The target was a GTP-binding protein from Hyphomicrobiales, possibly just one domain of it.

Target sequence: MLAFDEPLDWMAVTHWLAHLRNARGQDLLRVKGILNLRDEPAPIVIHGVHHVFHPPVALSGWPDSDRRSRIVFITRGILRAEVLELWQAVRAAA

Starting nanobody, numbered sequentially along the chain: EVQLVESGGGLVQPGGSLRLSCAASGFTFSHYFMAWFRQAPGKEREFVAESLNVLFTKYGASVVGRFTMSRDDSKNTVYLQMNSLRAEDTAVYYCAAYRIGSSRRRPDYWGQGTLVTVSS

The predicted pose of the binder on its target:
């Protein structure tokens, strides 16, 4: 599980996930997250199964006091460091 | 004020191609699914395509493999490339927008439509 203290930029998140799918899509089995997005007041849930992402869903409120974005990746052989390195690269380019 | 303005409709022969555009304004473009629907005379409005980005793109069964939707976020514009057109593709094509996270049962906004006629 990855957690982020700051609100995330939606464009950066989608570029990040697109790059992961393009580079390692066969090994990216499931993505599930609740996102604190910049300029979106509601929590946004994302859900991907294999290479298919479902449309994001807004929740009516945060489920608890933890307002951080949290994303779970279920993978075959993708290292946590690989995922984070790509995030840092996408964010730096933003 | 939100505006969705379609353009690029016209008359084309069967087997031909046409590219539709929809220019959007009045909302944060990257936070909306953009979609295309169509309505043939005497029929219900039919889903054609939707896209938020490359991760979130879907096509209707009747157009998959022939139509391609794309977005240019720098111009707040979406496109529908229509190839291998058939008489059944004749319809008014509507641009629509849904906010991310919505139920997506109904678009938040609709354009006015652009007519595509596929005829010999």
């Amino acid at each position: 599980m990855l957690a982020f203290d700051e609100p995330l930029d939606w464009m950066a998140v989608t570029h990040w996930l697109a790059h992961l799918r393009n580079a390692r899509g066969q090994d990216l089995l499931r993505v599930k997250g609740i996102l604190n997005l910049r300029d979106e007041p509601a929590p946004i849930v994302i859900h991907g199964v294999h290479h298919v992402f479902h449309p994001p869903v807004a929740l009516s409120g945060w489920p608890d006091s933890d307002r951080r974005s949290r994303i779970v990746f279920i993978t075959r052989g993708i290292l946590r460091a690989e995922v984070l390195e790509l995030w840092q690269a996408v964010r730096a380019a933003a | 004020e939100v505006q969705l303005v379609e353009s690029g409709g016209g008359l084309v022969q069967p087997g031909g191609s046409l590219r539709l555009s929809c220019a959007a304004s009045g909302f944060t473009f990257s936070h909306y699914f953009m979609a295309w629907f169509r309505q043939a005379p005497g029929k219900e409005r039919e889903f054609v395509a939707e896209s938020l980005n490359v991760l979130f793109t879907k096509y209707g069964a009747s157009v998959v493999g022939r139509f391609t939707m794309s977005r240019d976020d720098s111009k707040n514009t979406v496109y529908l490339q229509m190839n291998s057109l058939r008489a059944e593709d004749t319809a008014v094509y509507y641009c629509a927008a849904y906010r991310i996270g919505s139920s997506r049962r109904r678009p938040d906004y609709w354009g006015q439509g652009t007519l595509v006629t596929v005829s010999s």

All structures and changes in binding described here came from computation, not experiment.

The first variant changed the binder's Phe56 to Leu in CDR2, where the ring lay against the target's Trp10 and its Phe53 to Pro56 loop. Predicted affinity stayed about level, and the mutation was not kept. Leu held the loop but lost Trp10, suggesting that an aromatic ring was dispensable in this background.

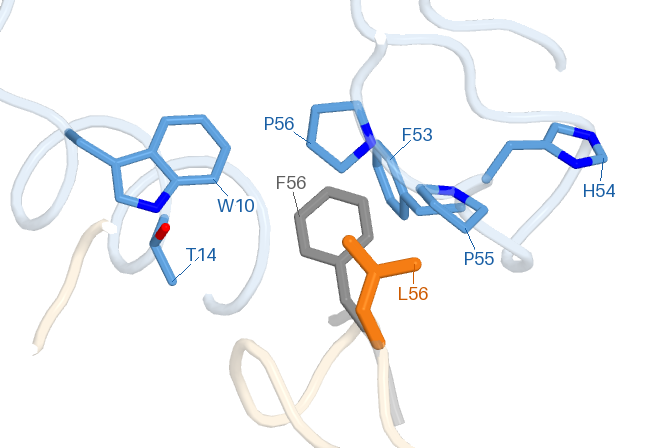
Phe56 to Leu near target Trp10 and Phe53 to Pro56, with the old side chain gray, the new one orange and target residues blue. These views use one predicted model apiece and draw its polar contacts as dashes; only those that persist from model to model count as bonds in the text.

Also in CDR2, Leu52, which touched the target's Trp10, was changed to Ser. This variant was a poorer predicted binder and was dropped. Ser hardly reached Trp10, probably being too small and polar to cover the indole ring.

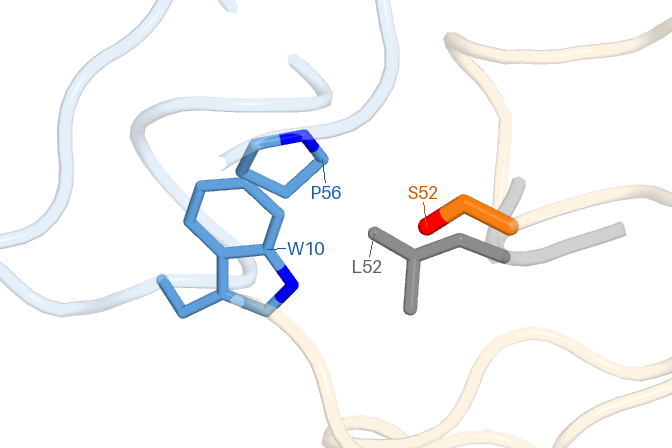
Leu52 to Ser, with target Trp10 and Pro56.

Lys58 to Glu reversed the charge of a CDR2 residue that had no stable contact with the target. The mutation was predicted to improve binding, and this variant became the parent sequence. Glu made no stable contact either, and the binder's Val54 lost a backbone hydrogen bond to target Arg21, so the contacts did not explain the gain.

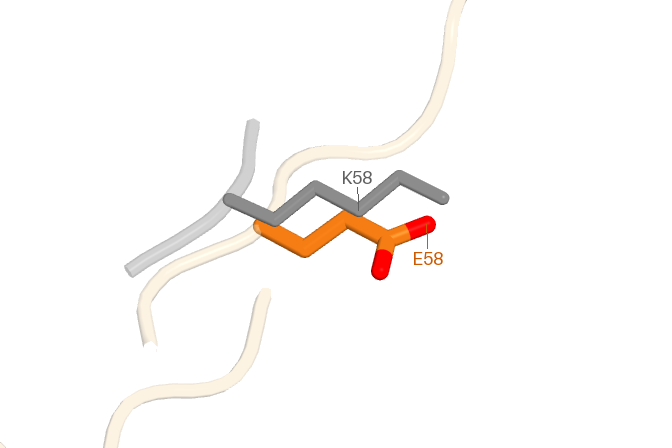
Lys58 to Glu, with no target residue near enough to draw.

Phe56 to Tyr added a hydroxyl to the binder ring that met target Trp10 and the Phe53 to Pro56 loop. It was expected to make little difference, and the parent sequence stayed. Tyr touched only target Pro55, but the binder's Leu52 reached target Pro56 and its Ile100 reached target Ile44, perhaps compensating.

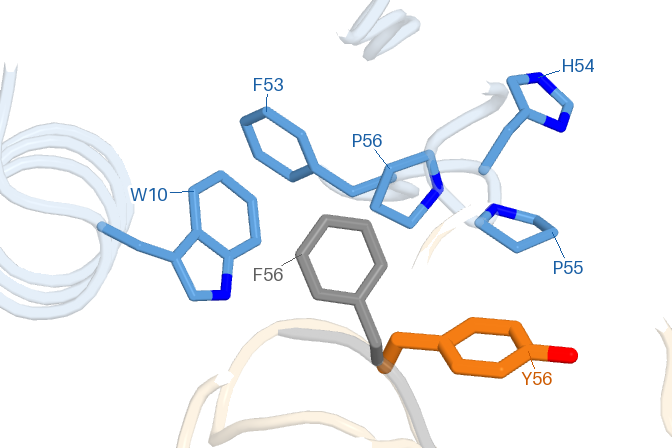
Phe56 to Tyr, with target Trp10 and Phe53 to Pro56.

The next variant combined Leu52 to Met, Phe56 to Tyr and Arg104 to Ser. Leu52 had touched target Trp10, Phe56 had touched Trp10 and the Phe53 loop, and Arg104 in CDR3 had no stable contact. Predicted affinity rose, and all three were carried forward. Met spanned target Trp10 and Pro56, Tyr rested on His54 and Pro55, and Ser stayed clear. The binder's Ile100 also gained target Ile44 and Pro56. Better filling of this nonpolar patch may have helped, but no single mutation could be credited.

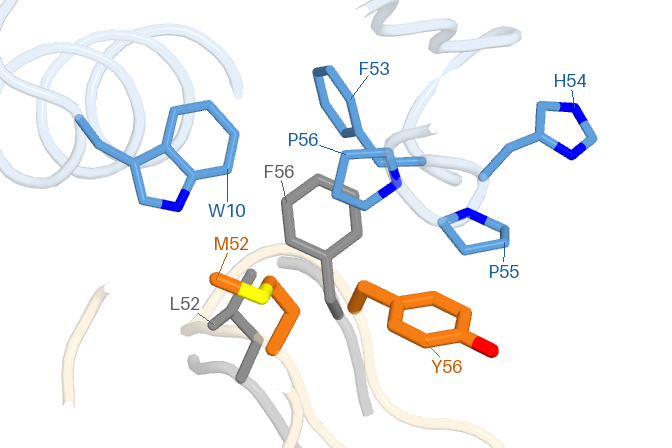
Leu52 to Met and Phe56 to Tyr, with target Trp10 and Phe53 to Pro56.

Arg106 to Leu removed a charge from a CDR3 position with no lasting target contact. It was predicted to impair binding severely and was discarded. Leu made no contact either, while the binder's Ser30 lost its backbone hydrogen bond to target Trp10 and its Phe33 lost target Pro55. Arg106 may have supported the binding loops indirectly.

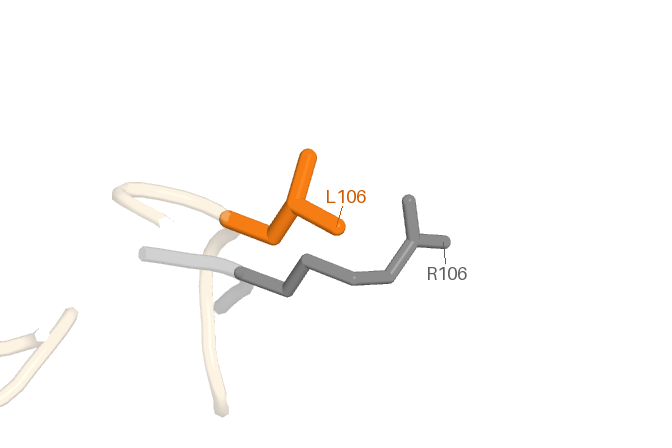
Arg106 to Leu, with no target residue within drawing range.

In CDR1, Phe33 to Trp enlarged a ring that sat against the target's Pro55 and Pro56. This was expected to hurt, so Phe stayed. Trp retained only Pro55, and the binder's Met52 also lost target Pro56. Prolines pair well with aromatic faces, but the bulkier indole apparently fitted less well.

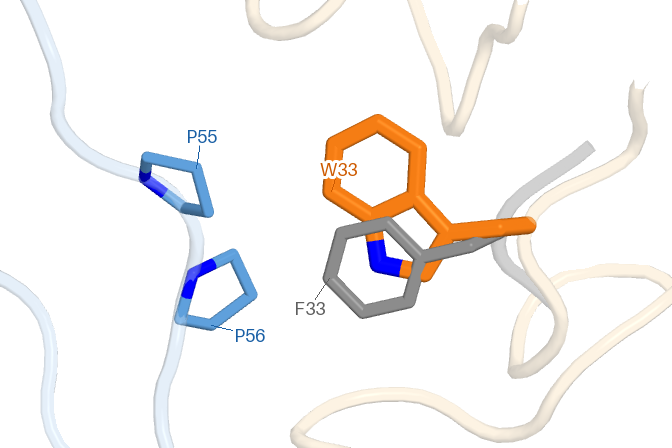
Phe33 to Trp, with target Pro55 and Pro56.

Tyr98 to Arg altered another CDR3 residue lacking a stable target contact. The result was a better predicted binder and became the parent sequence. Arg made no stable contact itself. However, the binder's Val54 now touched His15 and Ala18 on the target's helix, and its Leu55 exchanged an Ala18 contact for a backbone hydrogen bond to Arg21. The benefit may have come from a shift in how CDR2 sat.

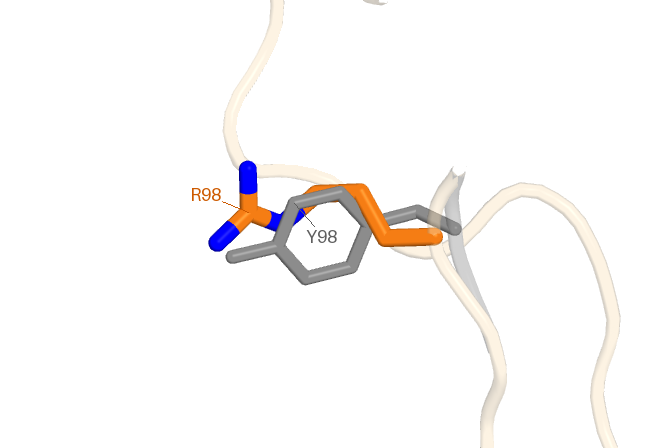
Tyr98 to Arg, with no target residue close enough to show.

Ser103 to Ala removed a hydroxyl from a CDR3 residue that did not engage the target. Predicted binding was essentially unchanged, and Ser was retained. Ala also stayed clear, and a new hydrogen bond from the binder's Arg99 to the backbone of target Asp39 brought no evident benefit.

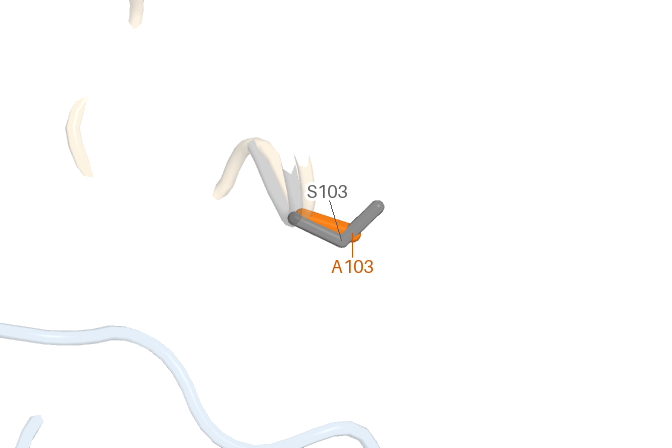
Ser103 to Ala, with no target residue near enough to appear.

Met52 to Gln, Asn53 to Leu and Tyr56 to Met were then made together in CDR2. On the target, the old residues had touched Trp10 and Pro56, Thr14, and His54 and Pro55, respectively. Predicted affinity fell sharply, and none was kept. Gln moved to target Pro55, Leu met Trp10 and Thr14, and Met met Phe53 and His54. The binder's Ser30 and His31 both lost target Trp10, suggesting a disturbed grip there, though the blame could not be assigned to one mutation.

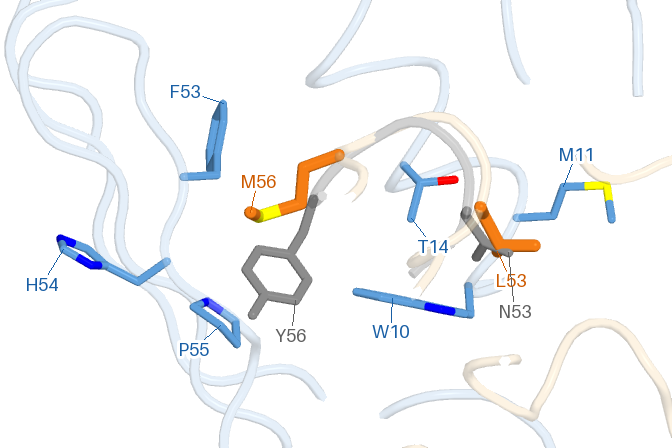
Asn53 to Leu and Tyr56 to Met, with target Trp10, Met11, Thr14 and Phe53 to Pro55.

Tyr56 to Trp put a larger ring where the binder met target His54 and Pro55. The mutation was predicted to impair binding and was left out. Trp touched the same residues, but the binder's Val54 lost target His15 and Ala18, so the extra bulk may have nudged CDR2 out of place.

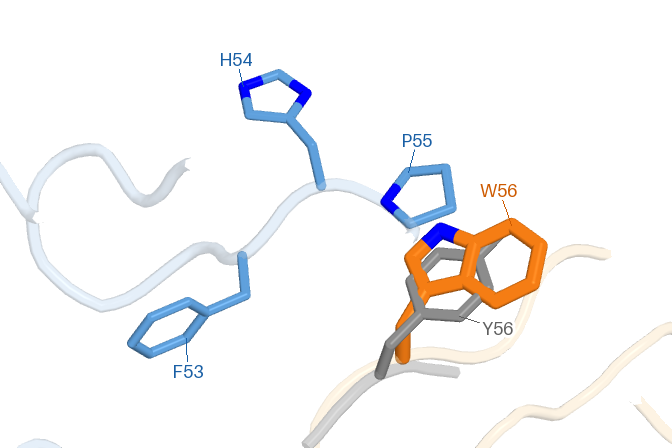
Tyr56 to Trp, with target Phe53, His54 and Pro55.

Ile100 to Met changed a CDR3 residue nestled among the target's Trp10, Glu40, Ile44 and Pro56. Predicted affinity fell, and Ile remained. Met kept Trp10 and Glu40 but lost Ile44 and Pro56. The compact, branched Ile probably filled this spot better than a flexible, straight chain.

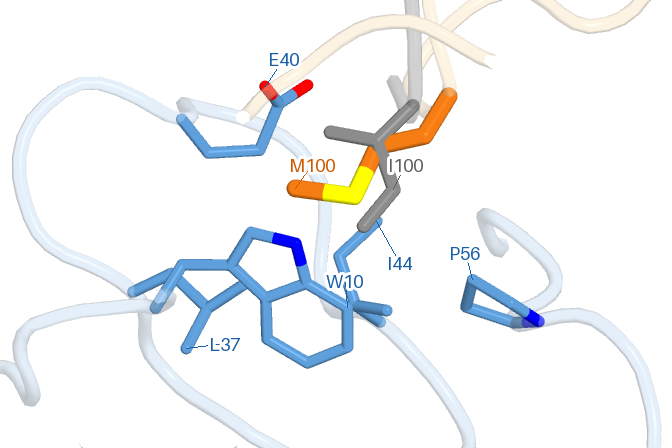
Ile100 to Met, with target Trp10, Leu37, Glu40, Ile44 and Pro56.

Next door, the binder's Arg99, which formed a salt bridge with target Glu40, was changed to Asn. This was expected to hurt a great deal and was not adopted. Short and neutral, Asn only grazed Glu40, making the lost charge pair the likely cause.

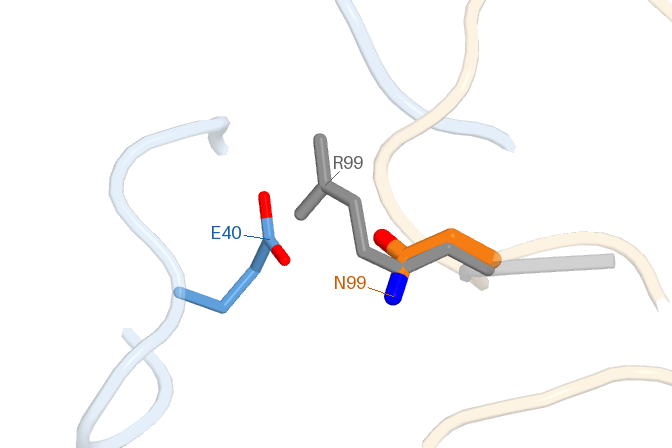
Arg99 to Asn, with target Glu40.

Tyr56 to Glu replaced the binder's ring at target His54 and Pro55 with an acid. This variant was a much poorer predicted binder and was set aside. Glu formed a salt bridge with target Arg21 and a hydrogen bond to the Phe53 backbone, but left His54 and Pro55. The binder's Met52 also lost target Trp10. The new polar bonds apparently could not make up for the disrupted packing.

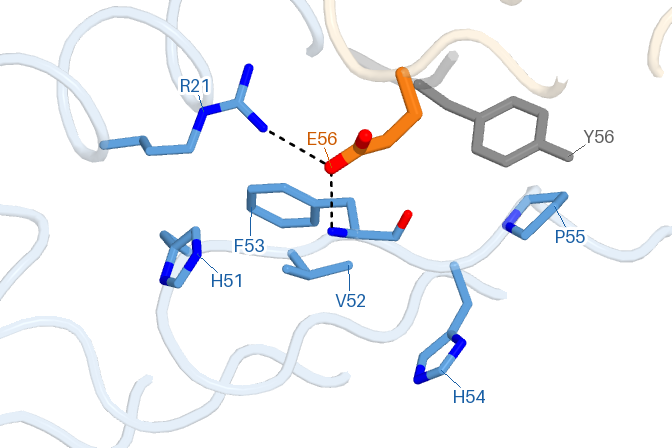
Tyr56 to Glu, with target Arg21 and His51 to Pro55.

Tyr56 to Phe restored the binder's original residue at the contact with target His54 and Pro55. Predicted affinity dropped steeply, so Tyr stayed. Phe regained target Trp10, Phe53 and Pro56, while the binder's Val54 lost His15 and Ala18 and its Leu55 lost the hydrogen bond to Arg21. Since Phe and Tyr had been about equal earlier, the preference probably depended on the mutations acquired since, perhaps the nearby Met52. Touching more of the target did not guarantee better predicted binding.

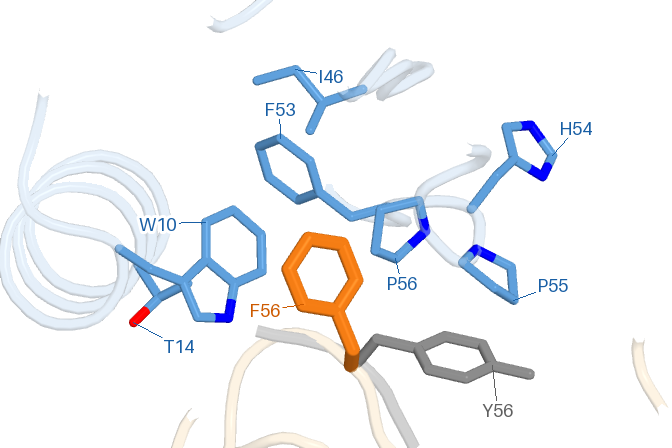
Tyr56 to Phe, with target Trp10, Thr14, Ile46 and Phe53 to Pro56.

Val54 to Gln changed a CDR2 residue that touched target His15 and Ala18 and hydrogen-bonded through its backbone to Arg21. It was expected neither to help nor to hurt appreciably, and Val was kept. Gln lost Ala18 but preserved His15 and the backbone bond, which needs no particular side chain and may explain the tolerance.

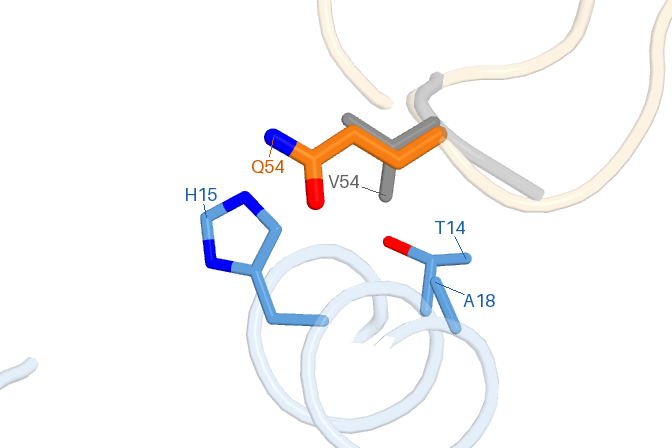
Val54 to Gln, with target Thr14, His15 and Ala18.

Another variant combined Met52 to Ile, Ile100 to Tyr and Gly101 to Asn. Met52 had bridged target Trp10 and Pro56, Ile100 had touched both along with Glu40 and Ile44, and Gly101 had just brushed Glu40, Ala42, Ile44 and Ala58. The set was predicted to impair binding greatly and was rejected. The variant could not be placed reliably on the target, so its contacts were unknown. Crowding from the larger CDR3 side chains was one possible cause, but no mutation was isolated.

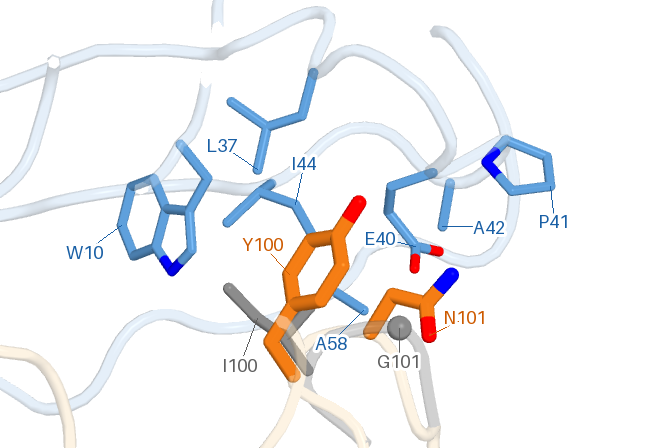
Ile100 to Tyr and Gly101 to Asn, laid onto the parent sequence's pose near target Trp10, Glu40, Ala42, Ile44 and Ala58.

The best design overall carried Leu52 to Met, Phe56 to Tyr, Lys58 to Glu, Tyr98 to Arg and Arg104 to Ser. It was a far better predicted binder than the starting nanobody, with a confidently modelled interface.

Final sequence: EVQLVESGGGLVQPGGSLRLSCAASGFTFSHYFMAWFRQAPGKEREFVAESMNVLYTEYGASVVGRFTMSRDDSKNTVYLQMNSLRAEDTAVYYCAARRIGSSSRRPDYWGQGTLVTVSS

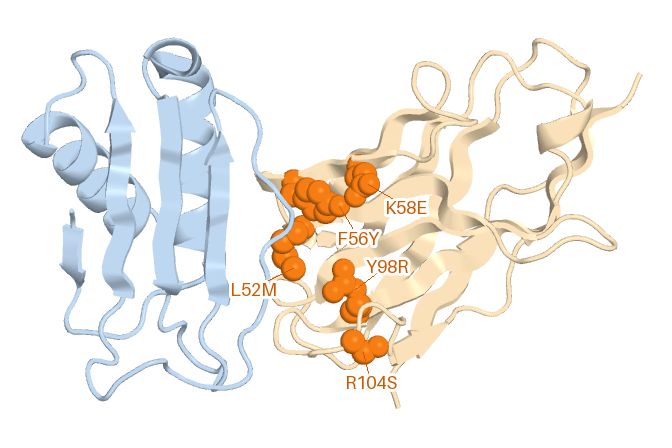
The final complex, with the target pale blue, the binder pale orange and the side chains that differ from the start as orange spheres.

Taken together, the predictions favored a snug, mostly nonpolar fit over the target's Trp10, Ile44, Pro55 and Pro56. On the binder, that meant Phe at 33, a sizeable hydrophobic residue such as Met at 52, branched Ile at 100 and, in the final background, Tyr at 56. Target Glu40 called for a long, positive partner, supplied by binder Arg99. Binder Ser30 and His31 flanked target Trp10, while binder residues 53 to 55 lined the helix from Thr14 to Arg21, with Gln tolerated at 54. Without stable contacts of their own, binder Glu58, Arg98 and Arg106 were also favored. The predictions argued against Trp at 33 or 56, Ser at 52, Met at 100, Leu at 106, losing the charge at 99, and Glu or a return to Phe at 56.